User: The target is the chaperone NapD from Reichenbachiella sp., possibly one domain of it: MPISSFLAIPKQDQLTQLTDQIALFPECDALPSTNKDLLVVVTETKDNQAEETLLEKINALDCLEQLTMVSGFKDNN
The starting minibinder is: SEEEEIMKIIQGMMDLLKEQEKLPSEEAKEFVENIVKVLKDIIELVENNEDLKEVVDIAKIYHLALKMHLEALKKYVEREKSQ
How does it sit?

Advisor: Its third helix lies across the target's strands. Binder I61, Y62, L64, A65 and M68 cover a hydrophobic patch including target L7, L31, V40 and V70. On either side, binder E54 and R79 form salt bridges with target K36 and E44, respectively. Every structure and effect on binding here is a computational prediction, not a measurement.

User: Up, down or flat: how does the binder mutant L17A with A72K affect binding?

Advisor: Up, by prediction, so it becomes the reference, the design that subsequent mutants build on and are compared with. A72 only grazed target I3 and V42, whereas K72 rests against both and E44, and forms a salt bridge with D29. Lysine's long stem and charged tip plausibly suit this greasy, acid-edged spot. Binder position 17 has no stable contact either way, but neither substitution is tested alone.

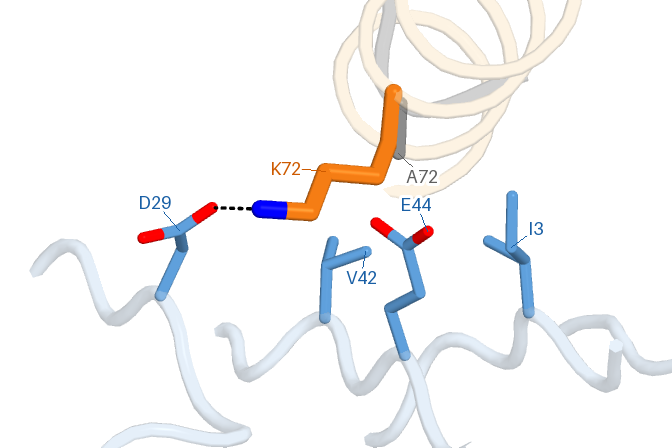
A72K, with the old side chain gray, the new one orange, and target I3, D29, V42 and E44 blue. These views use one predicted model apiece and draw its polar contacts as dashes; the description keeps to bonds found in a majority of the models.

User: How is the favourability of binding affected by K37H with A65V?

Advisor: It is predicted to go down. H37 loses lysine's faint contact with target M69 and V70. V65 reaches target V40 as well as V70, but its branched side chain may crowd a snug site.

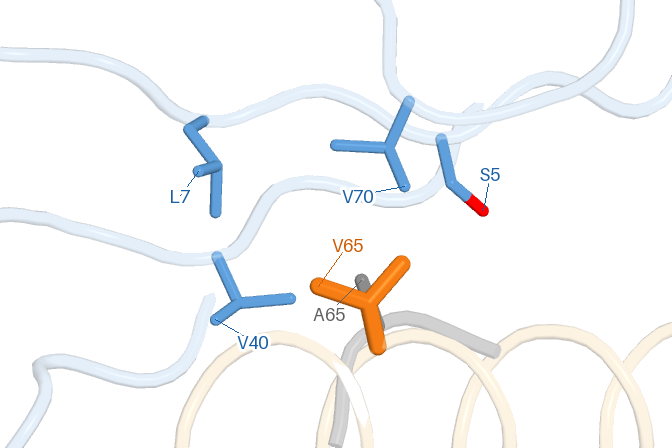
A65V beside target S5, L7, V40 and V70.

User: How's binding affected by E30V with D57Y?

Advisor: Very negatively, in the model. Binder E30 touched target F73, and D57 met N35 and K36. The mutant cannot be placed reliably, so its contacts offer no explanation.

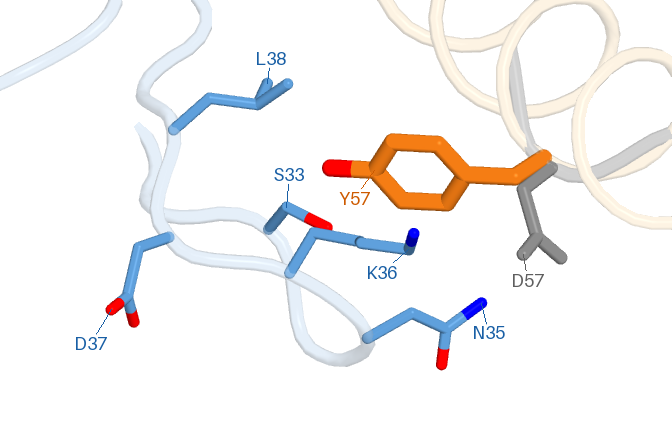
D57Y near target N35, K36 and L38.

User: How does binding shift, if at all, with A65P and R79Q?

Advisor: Predicted binding shifts sharply downward, with no dependable pose. Proline may disrupt the helix where A65 met target V70, and glutamine lacks the charge R79 paired with target E44.

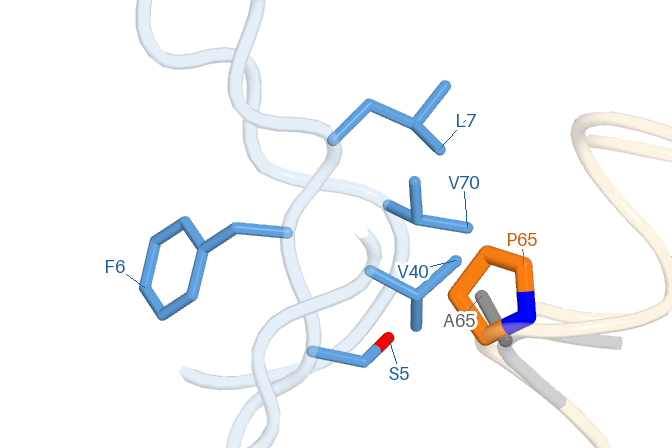
A65P among target S5, L7, V40 and V70.

User: What does Q20A do to affinity?

Advisor: It raises predicted affinity and is carried forward. Q20, in a binder loop, had no lasting contact, while A20 brushes target S71 and G72. Binder A17 and E21 gain backbone hydrogen bonds to those residues as N34 lets go of them. The smaller side chain may let the loop settle against the target's strand.

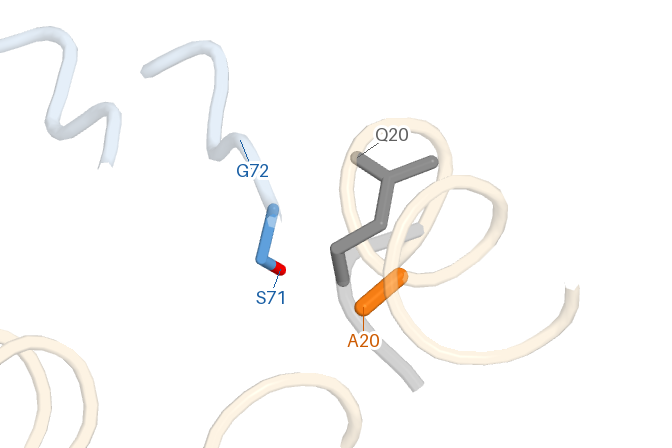
Q20A near target S71 and G72, with the old binder laid onto the new pose.

User: Is binding up, down or flat for S25T with E54N?

Advisor: Far down, as computed. T25 touches target F73 as serine did, but neutral N54 loses the salt bridge to target K36. That loss is a plausible cause, though S25T may contribute.

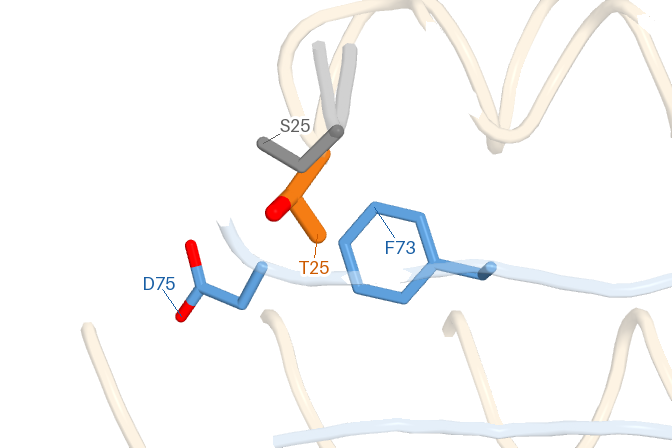
S25T beside target F73 and D75.

User: How does L66I affect the favourability of binding?

Advisor: It goes down in the prediction. L66 rested on target V70, whereas I66 only skims S71, and the backbone bonds from binder A17 and E21 disappear. The two side chains are similarly hydrophobic, so shape seems to matter.

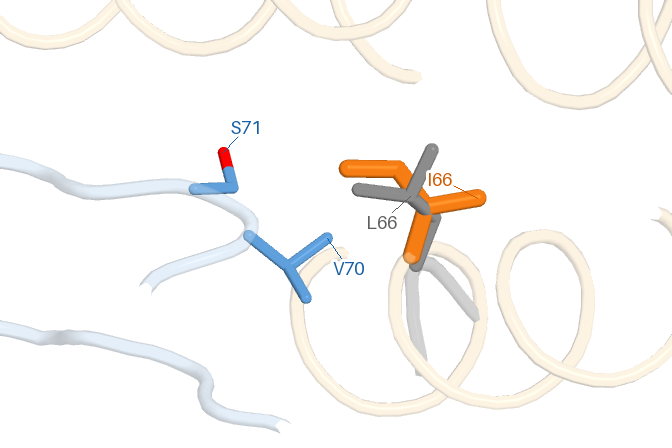
L66I beside target V70 and S71.

User: How's binding affected by S25E with D57S?

Advisor: Very negatively, by prediction. S57 still hydrogen-bonds to target N35, but E25 loses serine's contact with target F73, and binder E21 leaves target G72. A long acidic side chain may fit poorly at 25, though the two effects aren't separated.

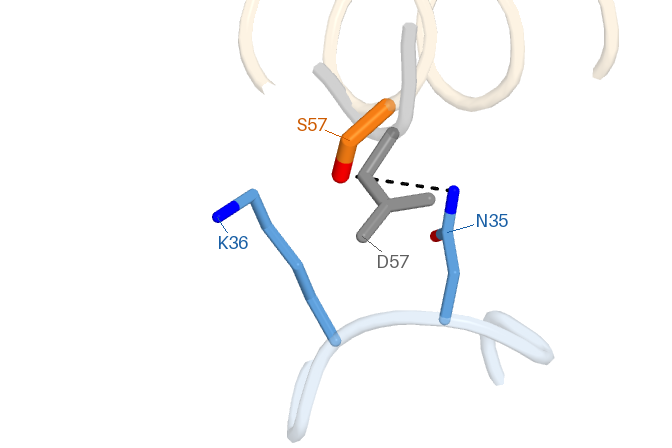
D57S beside target N35 and K36.

User: Can you tell me how binding shifts with E21I and A28K?

Advisor: Modelled binding shifts strongly upward, and both join the reference. E21 met only target G72, while I21 lies against M69, G72, F73 and K74, pairing backbones with K74. K28 keeps alanine's contact with target F73 and adds hydrogen bonds to S71 and the G72 backbone. Hydrophobic cover and a long hydrogen-bond donor probably secure this stretch together.

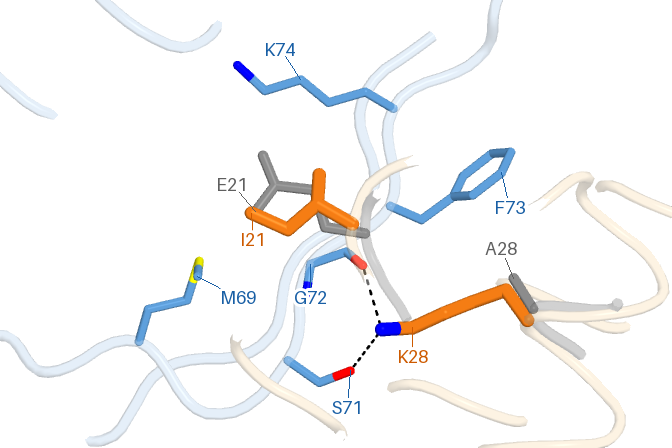
E21I and A28K with target M69, S71, G72, F73 and K74.

User: What do S25P and D41E do to affinity?

Advisor: They lower expected affinity. Binder position 25 still touches target F73, and 41 stays without a stable contact, so the contacts don't explain the drop.

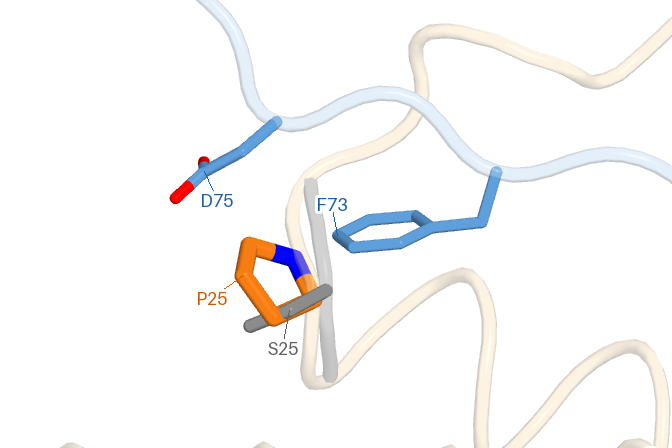
S25P beside target F73 and D75.

User: Up, down or flat for binding with L66Y?

Advisor: Steeply down, in the model. Y66 keeps leucine's contact with target V70 and adds a hydrogen bond to its backbone, but binder I21 and K28 lose their bonds to target K74 and S71. The bulky ring may displace its neighbours.

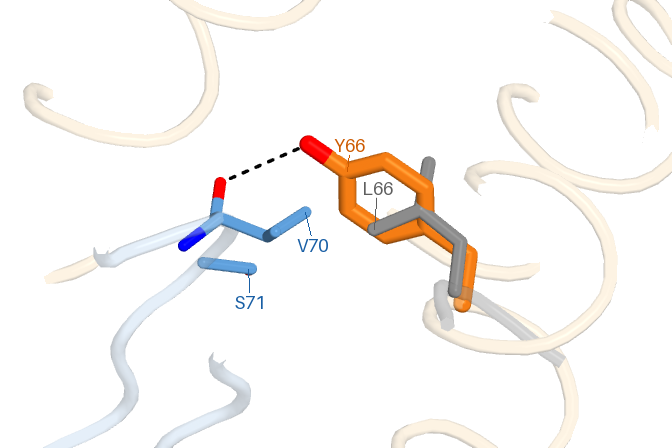
L66Y beside target V70 and S71.

User: How is the favourability of binding affected by D57P with H69D?

Advisor: It is predicted to fall greatly, and no reliable pose emerges. D57 hydrogen-bonded to target N35, and H69 to I3 and S71. A proline within the helix or a buried negative charge could be responsible.

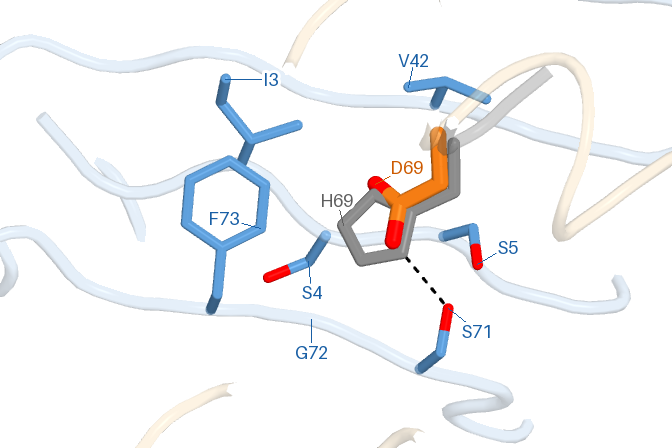
H69D among target I3, S4, S5, S71 and G72.

User: How's binding affected by K28A with F31L?

Advisor: It isn't, really, by prediction, so the reference stays. A28 gives up lysine's hydrogen bonds to target S71 and G72, while binder position 31 has no stable contact either way. Binder A17 and I21 gain backbone bonds to those same target residues, perhaps compensating.

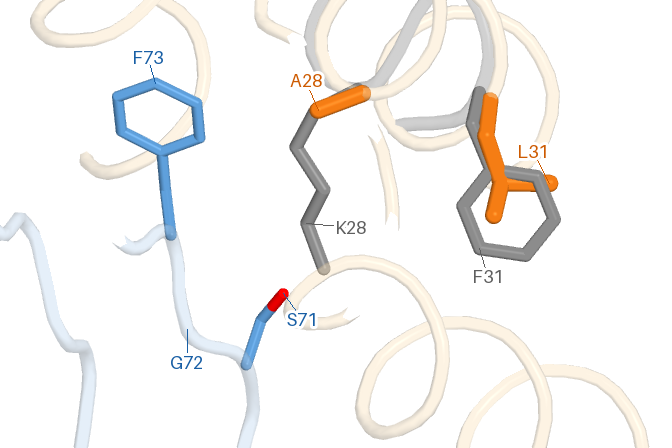
K28A and F31L with target S71, G72 and F73.

User: How does binding shift, if at all, with Y76F?

Advisor: Computed binding shifts far downward. Y76 touched target M1, I3, F73 and D75, hydrogen-bonding to D75. F76 keeps only M1, and the binder changes position. Since only a hydroxyl is removed, that group appears to anchor this end of the helix.

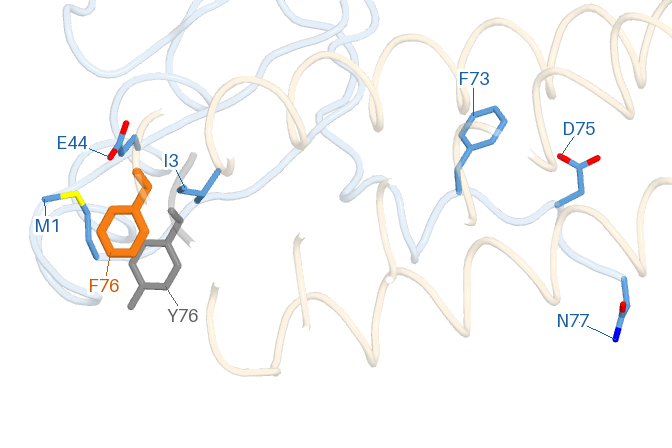
Y76F among target M1, I3, F73 and D75.

User: What do E3P and K37N do to affinity?

Advisor: They greatly lower predicted affinity. Neither position holds the target before or after, yet binder I21 loses contacts with target M69, F73 and K74. The effect may be indirect, since both new residues are poorer helix formers.

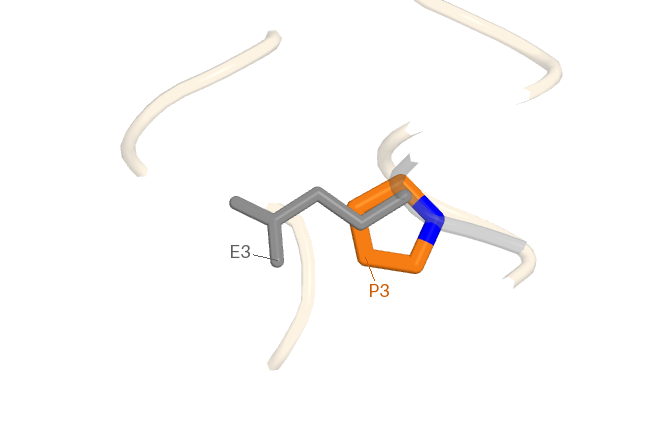
E3P, with no target residue close enough to draw.

User: Is binding up, down or flat for I61N with A65I?

Advisor: Far down, as modelled, with no trustworthy placement. I61 covered target L7, K36 and L38, and A65 sat against V40 and V70. Polar asparagine may suit the first patch poorly, and isoleucine may overfill the second.

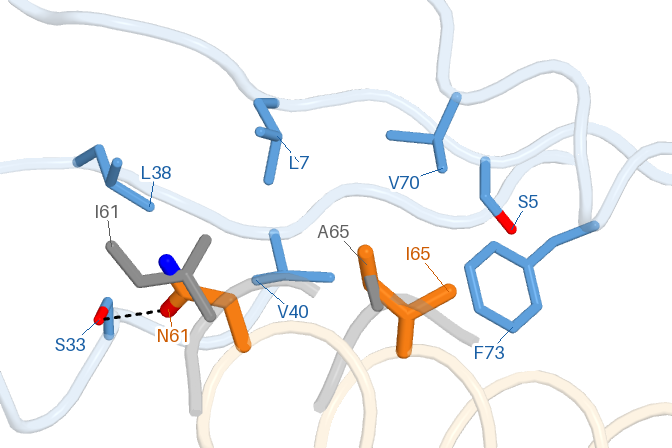
I61N and A65I with target L7, L38, V40 and V70.

User: How do K18Y and E80P affect the favourability of binding?

Advisor: It drops sharply in the prediction. Y18 touches target M69 as lysine did, and P80 removes a negative charge near target D75. However, binder A65 and H69 lose hydrogen bonds to target S5 and I3. Proline may distort the helix end, but neither substitution is isolated.

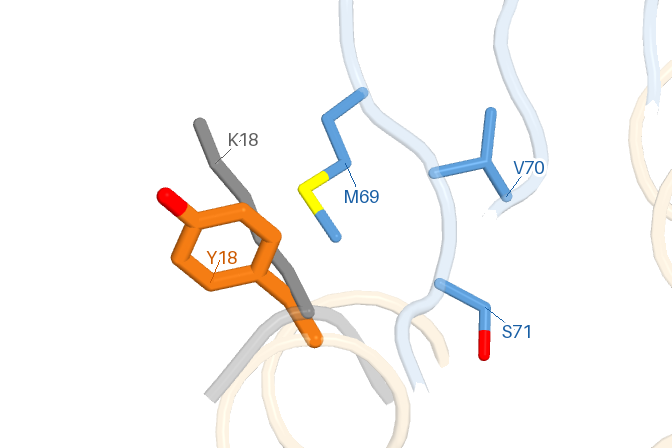
K18Y near target M69, V70 and S71.

User: How's binding affected by A65I alone?

Advisor: Very negatively, as computed. I65 keeps target V40 and reaches F73, but loses V70 and the backbone bond to S5, while binder I21 sheds contacts too. This supports the idea that alanine's small size lets the helix sit close.

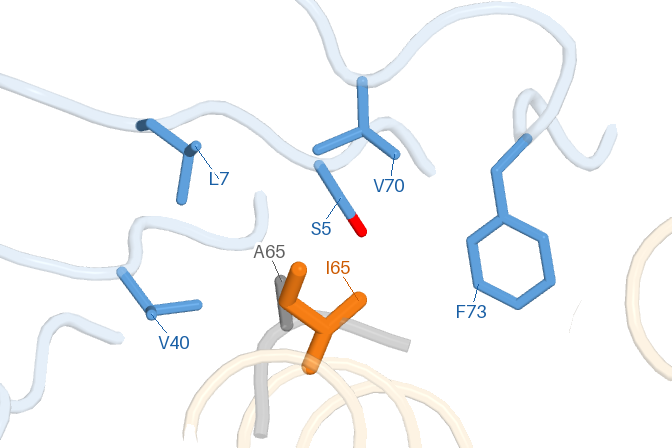
A65I among target S5, V40, V70 and F73.

User: How does binding shift with S25P alone?

Advisor: It is predicted to shift far downward. P25 retains the contact with target F73, though binder A65 loses its bond to target S5. Proline may restrict the backbone near the loop. The contacts don't explain why the drop is milder alongside D41E.

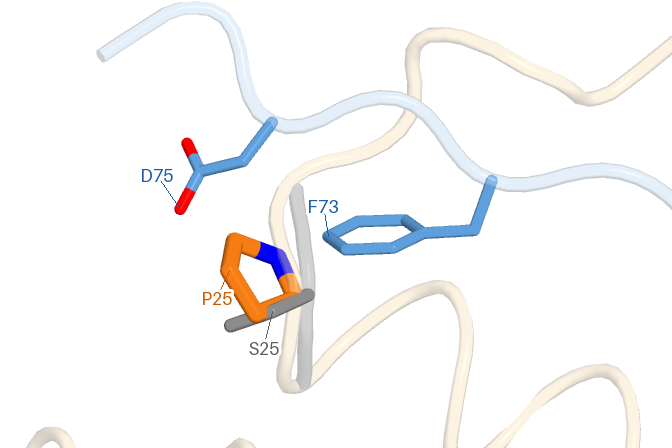
S25P with target F73 and D75.

User: Which design comes out best, and what does this target want?

Advisor: The best carries L17A, Q20A, E21I, A28K and A72K, and is predicted to bind far better than the start: SEEEEIMKIIQGMMDLAKEAIKLPSEEKKEFVENIVKVLKDIIELVENNEDLKEVVDIAKIYHLALKMHLEKLKKYVEREKSQ

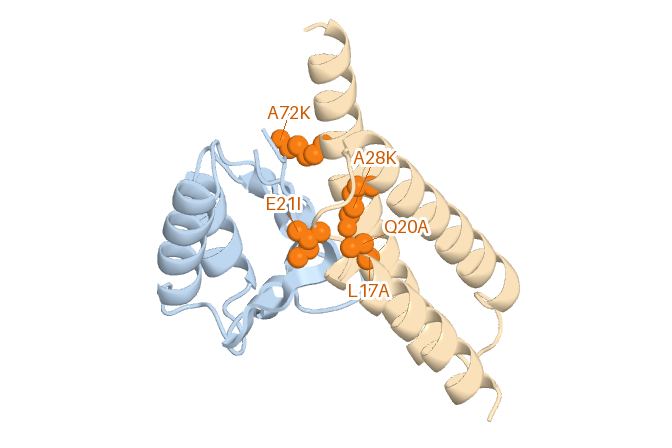
The final complex, with the target pale blue, the binder pale orange and side chains that differ from the start as orange spheres.

The predictions favour a hydrophobic face on the binder's third helix, with I61, Y62, L64 and M68 around a small A65, and leucine at 66 against target V70. Polar binder residues flank it: H69 bonds to target I3 and S71, D57 to N35, and the Y76 hydroxyl to D75. Charges are complementary, with binder E54 facing target K36, K72 facing D29 and E44, and R79 facing E44. Of these, only 65, 66 and 76 are tested singly.

They also favour a second grip along target M69 to K74, using a small residue at binder 20, a hydrophobic one at 21 and serine at 25. K28 adds hydrogen bonds but seems replaceable.

They disfavour bulk at 65, isoleucine or tyrosine at 66, and loss of the hydroxyl at 76. Every mutant that puts proline in a helix is also predicted to bind worse, even where that position doesn't touch the target.